Side-chain substitutions in a nanobody against a ParB-like nuclease domain

The binder covers a surface of helices, loops and short strands on a ParB-like nuclease domain-containing protein from Cytophagales, where exposed aromatic rings lie among polar and charged groups. No binding measurements enter this account; every structure and effect is predicted.

Target sequence: MNLKAQLLELIKAEELDLLSSHKTLSLPVIERIYKKMRLNLRFGSIQVDKDIILNGHHRYLASRLANFPVDQVPGIKTAAKELIEWQNVELVEDDWDTEAKIRYLNKEDARYNDMSLEELLAKLDTIN

Starting nanobody sequence: EVQLVESGGGLVQPGGSLRLSCTASGMILEFYDIGWYRQAPGNQRELAATIFSYGRIDYADSVKGRFTISRDKNTVYLQMNSLKPEDTAVYYCHLQDEYGPRGLPDYWGQGTQVTVSS

Modelled complex:
């Protein structure tokens, strides 16, 4: 079962305890985060207001697929945020990250996790 | 190591304009989600504008149409036009990382004061 199908099953089963404030999310971004979570790399807290995600939507979805705990911290109060149920969130195939950003983040992740970039890339290639 | 520095605040009359800048050392800002927040005396800090690393921009209703967030590689700007006394606050830039796999703490600048008064 591919990543999109797995996410759609989570949404259908209503197993997501937070709501989105974004109408679309990028599947390639979620997948890259998911693979890094499978390698047990470090991820920061997501920001929530009650049960609404203010920041960290891609990390939240990837964390639920990977069974990877991600801490939640209160986000700063906002004047207006849309509440969007996950069934109304479109998971798009467009990659929102540029190659430059992908390379930058891989270098930072390798450094923060005490490995070489080559070592990280090799490990990422082993994750499907 | 990572430092966010705001500048461009000041005293301005109602209807005036100011341009705030946020710069950082130790990171490439264009790869992060960056928010401009503000806090008036006695109030909670509130989000005014966000620019996401993928280019989406969100504005609070109170500033929409008057404020414009933008960026280049190492600087995020907030152009504030048609300023009102209600915009008086300390303005902070803040690193928001929608996509980053890193578990870095939230980064805040020291703030820059904007005062709109006759």
């Amino acid at each position: 079962m591919n990543l999109k199908a797995q996410l759609l099953e989570l949404i259908k089963a209503e197993e997501l305890d937070l709501l989105s404030s974004h109408k679309t999310l990028s599947l390639p971004v979620i997948e890259r985060i998911y693979k890094k979570m499978r390698l047990n790399l470090r991820f920061g807290s997501i920001q929530v207001d009650k049960d609404i995600i203010l920041n960290g939507h891609h990390r939240y979805l990837a964390s639920r697929l990977a069974n990877f705990p991600v801490d939640q911290v209160p986000g700063i109060k906002t004047a207006a945020k849309e509440l969007i149920e996950w069934q109304n969130v479109e998971l798009v195939e467009d990659d929102w990250d540029t190659e430059a950003k992908i390379r930058y983040l891989n270098k930072e992740d390798a450094r923060y996790n005490d490995m070489s970039l080559e070592e990280l890339l090799a490990k990422l290639d082993t994750i499907n | 190591e990572v430092q966010l520095v705001e500048s461009g605040g000041g005293l301005v009359q109602p209807g005036g304009s100011l341009r705030l800048s946020c710069t950082a050392s130790g990171m490439i800002l264009e790869f992060y989600d960056i928010g401009w927040y503000r806090q008036a005396p006695g109030n909670q800090r509130e989000l005014a504008a966000t620019i996401f690393s993928y280019g989406r921009i969100d504005y609070a209703d109170s500033v929409k149409g008057r404020f414009t967030i933008s960026r280049d590689k190492n600087t995020v700007y907030l152009q504030m036009n048609s300023l009102k006394p209600e915009d008086t606050a300390v303005y902070y830039c803040h690193l928001q990382d929608e996509y980053g796999p890193r578990g870095l703490p939230d980064y805040w600048g020291q703030g820059t004061q904007v005062t709109v008064s006759s």

Numbering runs sequentially along each chain, without an antibody scheme. At the outset, the binder's CDR1 rests against target A100, K101 and Y104, and CDR2 against H22 and W96. CDR3 reaches from target G56, H57 and R59 to Y112, while the framework covers I76 and T78. Each mutant is built on the working design, the best so far, and compared with it. All substitutions are in the binder.

Mutant: Y54→R; predicted classification: affinity-neutral. The CDR2 tyrosine hydrogen-bonds to target H22 and packs against W96. Arginine gives up the bond but still lies against the tryptophan, a partner that suits its flat, charged end. The working design is unchanged.

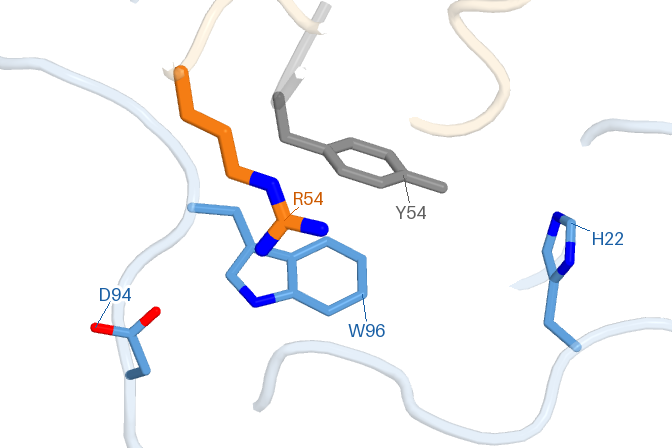
Y54→R near target H22, D94 and W96, with the old side chain gray, the new one orange and target residues blue. Each close-up shows one of several predicted models, with close polar atoms joined by dashes; only those that persist from model to model count as bonds in the text.

In simulations of the complex, the L104→A variant is predicted to bind about as favorably as the working design. This CDR3 leucine leans on target Y112, whereas the short alanine makes no lasting contact. The leucine stays, though it seems to contribute little in this pose.

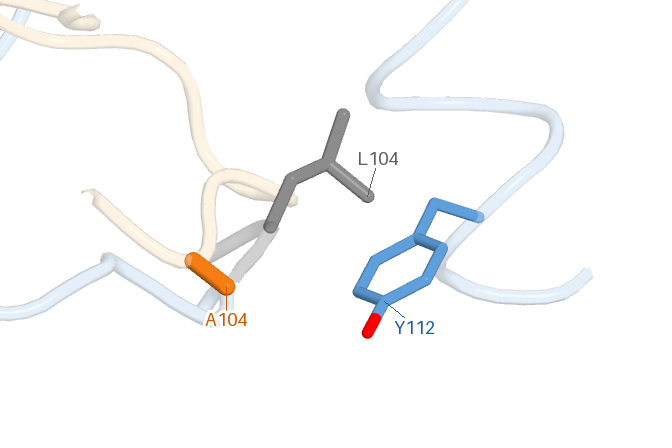
L104→A beside target Y112.

Incorporating E98→Y is predicted to leave affinity essentially unaltered. In CDR3, the glutamate hydrogen-bonds to target H57 and the backbone of G56 and H57. Tyrosine instead packs against target L105, and binder R56 gains bonds to target S21 and H22. The gains may offset the losses, and glutamate is retained.

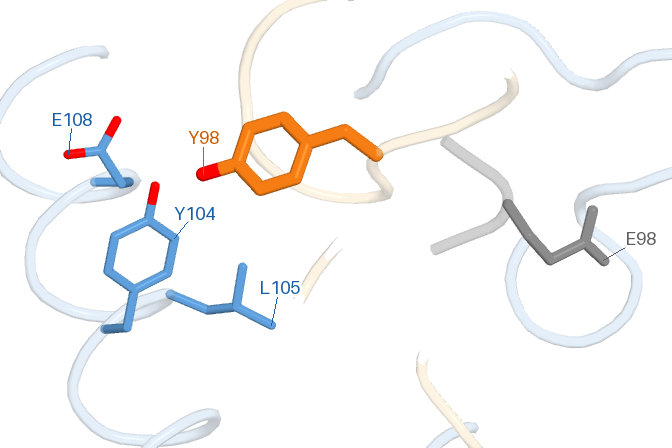
E98→Y near target Y104, L105 and E108, with the old binder laid onto the new pose.

Mutant: S53→I; predicted classification: affinity-reducing. The CDR2 serine hydrogen-bonds to target K101. Isoleucine can only pack against that lysine, and a branched hydrocarbon is probably a poorer neighbor for its charged tip than a small hydroxyl. Serine stays.

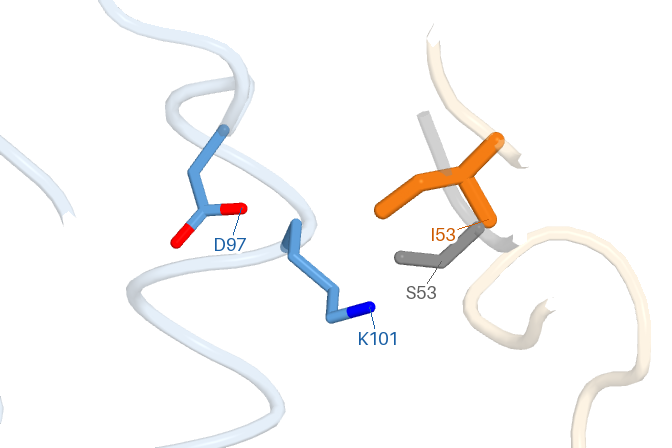
S53→I beside target D97 and K101.

The M27→N/Y32→H/D33→K variant is predicted to bind less favorably than the working design and is dropped. In CDR1, position 27 loses a faint contact with target Y104, and H32 still packs there but lacks the tyrosine's hydrogen bond. K33 loses the aspartate's bond to target N55. The missing polar contacts could explain the decline, but their effects cannot be separated.

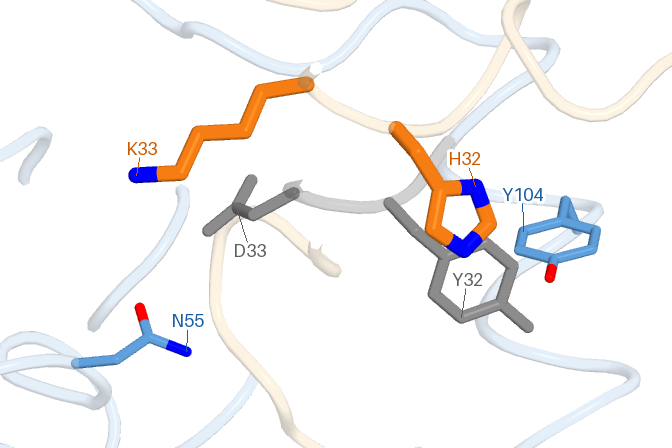
Y32→H/D33→K beside target N55 and Y104.

Incorporating Y54→R/P101→V/R102→L is predicted to boost affinity. In CDR3, P101 only grazes target F43, while valine packs against E108 and Y112. Leucine keeps R102's contact with target Y112 and adds R42 and F43, plausibly because a hydrocarbon suits the rings and avoids like charge near R42. R54 trades the bond to target H22 for a salt bridge with D94, remaining against W96.

The pose shifts, and binder R45 and G100 form backbone hydrogen bonds with target A79 and G44, respectively. Since Y54→R alone is neutral, the CDR3 pair is the likelier source of the gain. All three substitutions enter the working design.

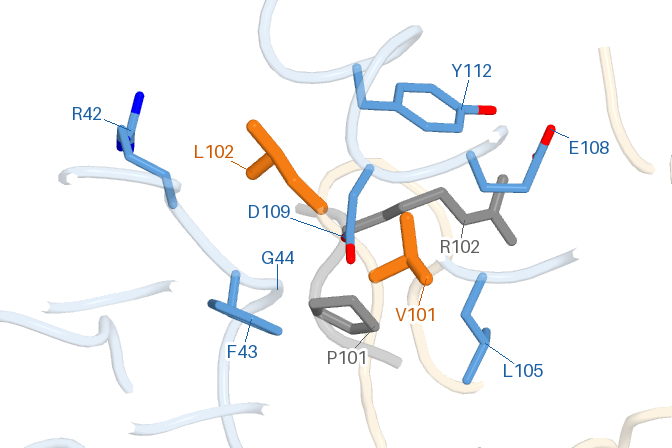
P101→V/R102→L among target R42, F43, E108 and Y112.

Mutant: E98→D; predicted classification: affinity-neutral. In the shifted pose, glutamate hydrogen-bonds to target H22 and H58. The shorter aspartate loses those bonds but packs against H58 and W96, while binder D97 gains a salt bridge to target K101. The exchange appears even, and E98 remains.

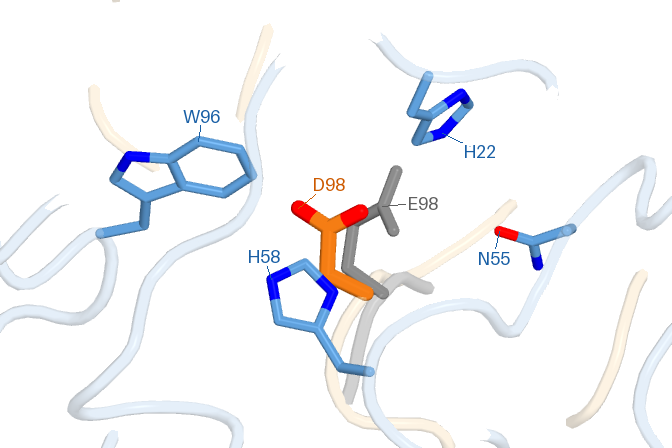
E98→D near target H22, H58 and W96.

In simulations, the R56→K variant is predicted to bind more favorably than the working design, and so replaces it. Neither side chain at this CDR2 position holds a stable contact with the target. Binder D97 gains a salt bridge to target K101, but that also appears in the neutral E98→D mutant, so the contacts do not readily explain the improvement.

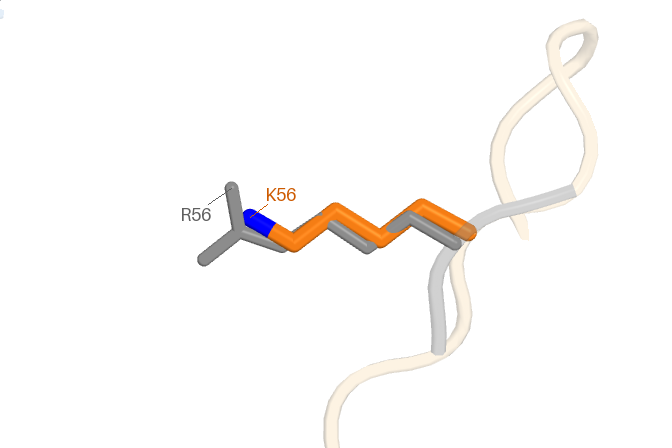
R56→K, with no target residue near enough to be drawn.

Incorporating R54→N/L102→T/D106→N is expected to reduce affinity. N54 only brushes target W96, where arginine packs. The smaller, more polar T102 keeps target Y112 but loses R42 and F43, and N106 in CDR3 gives up contacts with target Q47 and N55. Binder Y99 also parts from target D109. The loss may be spread across these sites, and the mutant is set aside.

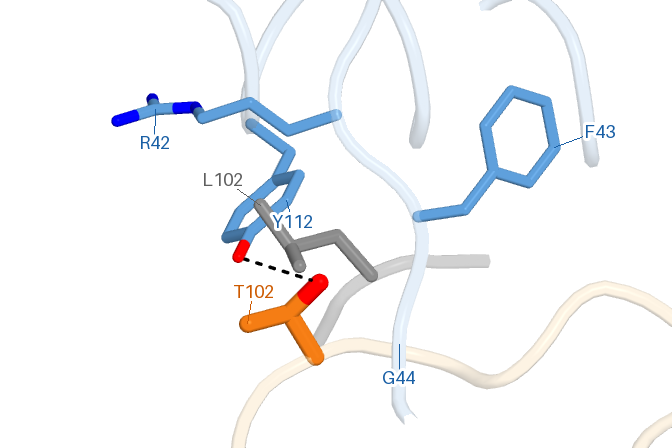
L102→T beside target R42, F43 and Y112.

Mutant: F31→G/Q96→V/L102→E; predicted classification: strongly affinity-reducing. Glycine removes the CDR1 ring that covers target A100, K101 and Y104, and glutamate puts a charge where leucine meets target F43 and Y112. Q96, in CDR3, has only a marginal contact with target N55 to lose. The mutant has no reliable modelled pose, so its contacts are unknown, though removing both hydrophobic side chains is a plausible cause. It is discarded.

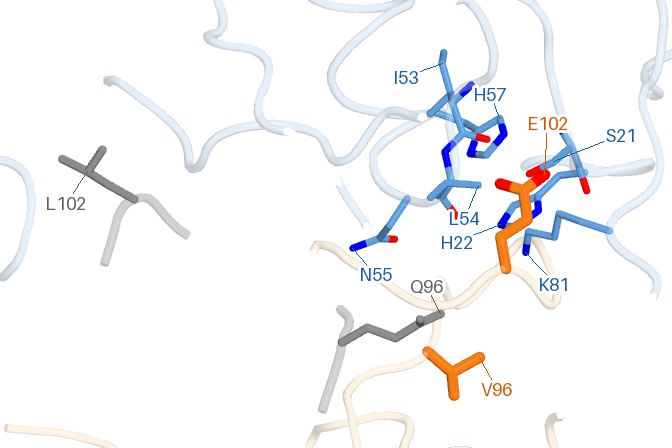
Q96→V/L102→E near target H22, N55 and H57, with the mutant laid onto the earlier design's pose.

The D97→Q/L102→V/G103→A variant is computed to bind far less favorably than the working design and is not kept. In CDR3, Q97 retains the backbone bond to target R59 but cannot form the salt bridge to K101. V102 loses target F43 while gaining D109, and A103 meets target G44, where glycine only skims Y112. Binder Y99 leaves target I33 for V29, H58 and K101. Together these changes suggest a loop that seats less well despite its new contacts.

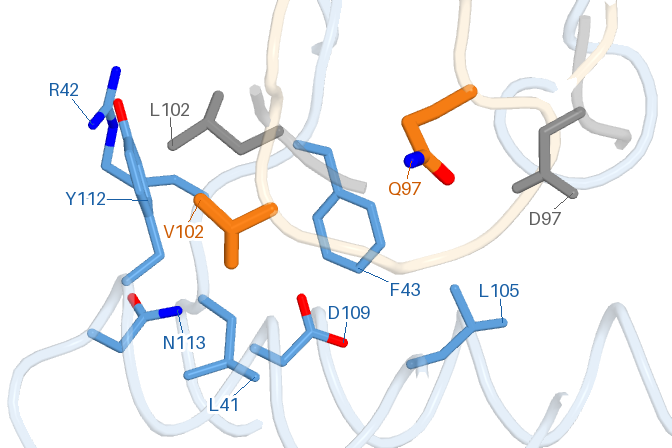
D97→Q/L102→V with target R42, F43, D109 and Y112.

Incorporating F31→Y/E98→Q/G100→W is predicted to reduce affinity sharply. Y31 still packs against target K101 and Y104 but loses A100 and the backbone bond to K101. Q98 exchanges bonds to target H22 and H58 for a backbone bond to R59. W100 reaches target Y112 but forfeits glycine's backbone pairing with G44, perhaps because the bulky ring prevents a close approach. The pose moves, framework R45 loses target I76 and A79, and the working design stands.

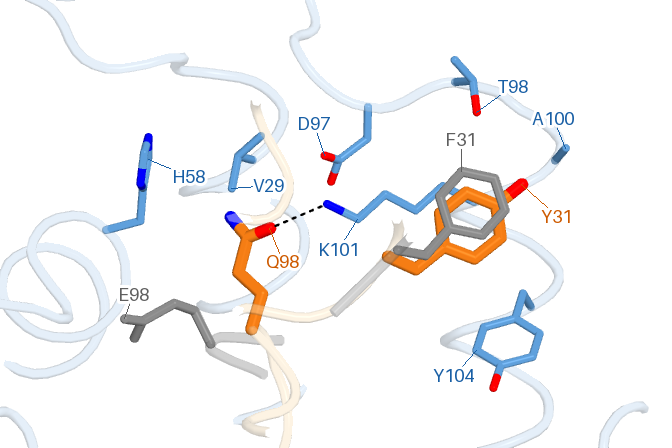
F31→Y/E98→Q near target H58, A100, K101 and Y104, with the old binder laid onto the new pose.

Mutant: Y99→Q/V101→R/L102→E; predicted classification: strongly affinity-reducing. In CDR3, Y99 packs among target I33, F43, L105 and D109 and hydrogen-bonds to K36 and D109; glutamine merely grazes H22. As the pose shifts, R101 moves to target H58 and W96, close to the like charge of K101, and E102 bonds to target G56, H57 and R59. These polar contacts apparently cannot replace the hydrophobic packing around target F43 and Y112. Nothing is carried forward.

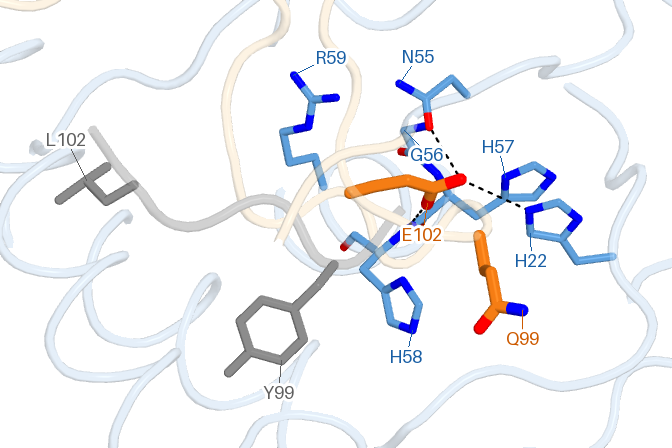
Y99→Q/L102→E near target H22, G56, H57 and R59, with the old binder laid onto the new pose.

In simulations, the D97→V/Y99→Q/L104→Y variant is predicted to bind much less favorably than the working design. V97 loses the bonds to target R59 and K101. Q99 touches target V29 and I33 and bonds to the target's D97, but lacks the tyrosine's hold on F43, L105, K36 and D109. The new tyrosine at 104 adds contacts with target L105, E108 and D109, and the pose shifts. Both mutants lacking Y99 fare badly, suggesting that its ring matters, though neither isolates it. This one is also dropped.

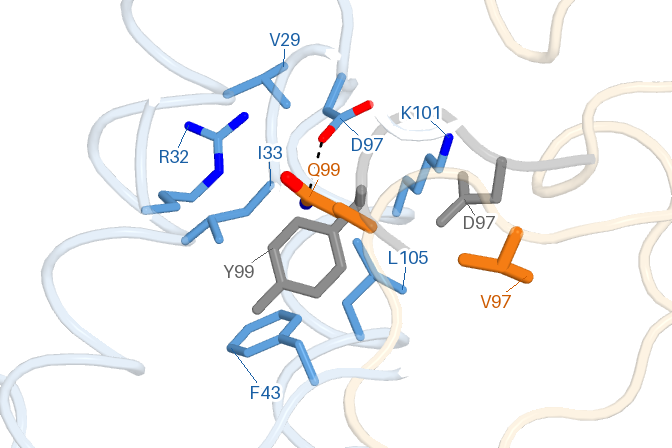
D97→V/Y99→Q among target V29, I33, F43, K101 and L105.

Incorporating Y32→W/I34→L/L104→I is predicted to boost affinity. W32 loses the hydrogen bond to target Y104 and makes only glancing contact, so that bond seems dispensable here. Position 34, also in CDR1, has no lasting target contact before or after. I104 packs against target E108 as well as Y112, and binder E98 gains a backbone bond to target R59, although R45 loses its bond to target A79. The broader packing may help, but no substitution can be credited alone. All three join the working design.

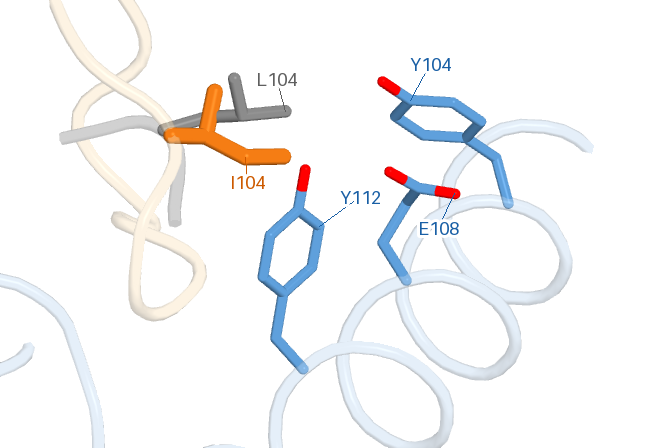
L104→I beside target Y104, E108 and Y112.

Mutant: E98→D; predicted classification: affinity-neutral. On this background, aspartate exchanges the backbone bond to target R59 for a salt bridge with K101. Binder D97 gains a backbone bond to target N55, while R45 loses target I76. Position 98 again appears tolerant, and glutamate stays.

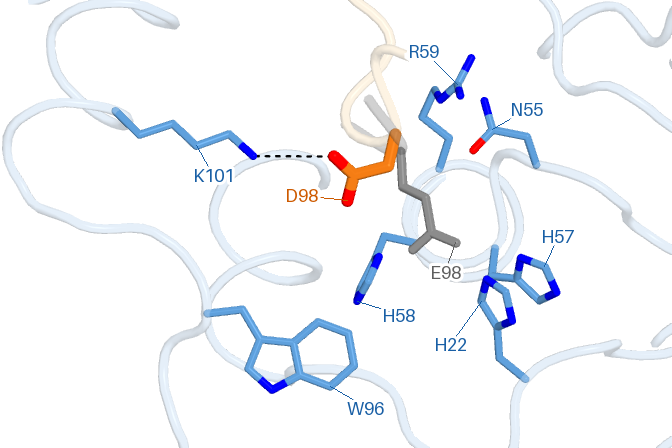
E98→D near target H58, R59 and K101.

The best design overall carries Y32→W/I34→L/Y54→R/R56→K/P101→V/R102→L/L104→I. It is predicted to bind far more favorably than the starting nanobody, with a confidently modelled interface.

Final sequence: EVQLVESGGGLVQPGGSLRLSCTASGMILEFWDLGWYRQAPGNQRELAATIFSRGKIDYADSVKGRFTISRDKNTVYLQMNSLKPEDTAVYYCHLQDEYGVLGIPDYWGQGTQVTVSS

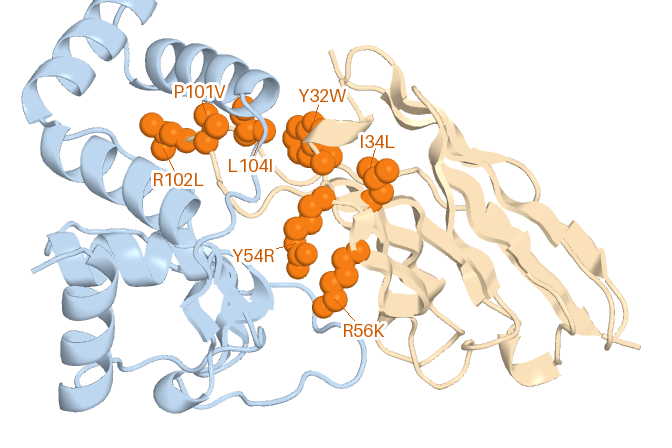
The final complex, with the target pale blue, the binder pale orange and side chains that differ from the start as orange spheres.

Against this target, the predictions favor an interface centered on CDR3. Binder Y99 supplies a ring for target I33, F43 and L105 and a hydroxyl for K36 and D109. Aliphatic side chains at binder 101, 102 and 104 surround target Y112, with L102 also reaching R42 and F43, while glycine at 100 pairs with the backbone of target G44. Around this core, binder F31 covers target A100, K101 and Y104, the acidic D97 pairs with target K101, and R54 lies against target W96. Binder Q96 and D106 offer hydrogen bonds to target Q47, and framework R45 and W108 cover target I76.

The predictions disfavor isoleucine in place of the binder's small, polar S53. They also disfavor mutants that replace F31, D97 or Y99, put bulk at 100, or make 102 smaller or acidic, although that evidence comes entirely from combined substitutions. Position 98 accepts varied side chains, and new hydrogen bonds elsewhere do not appear to compensate for lost packing around target F43 and Y112.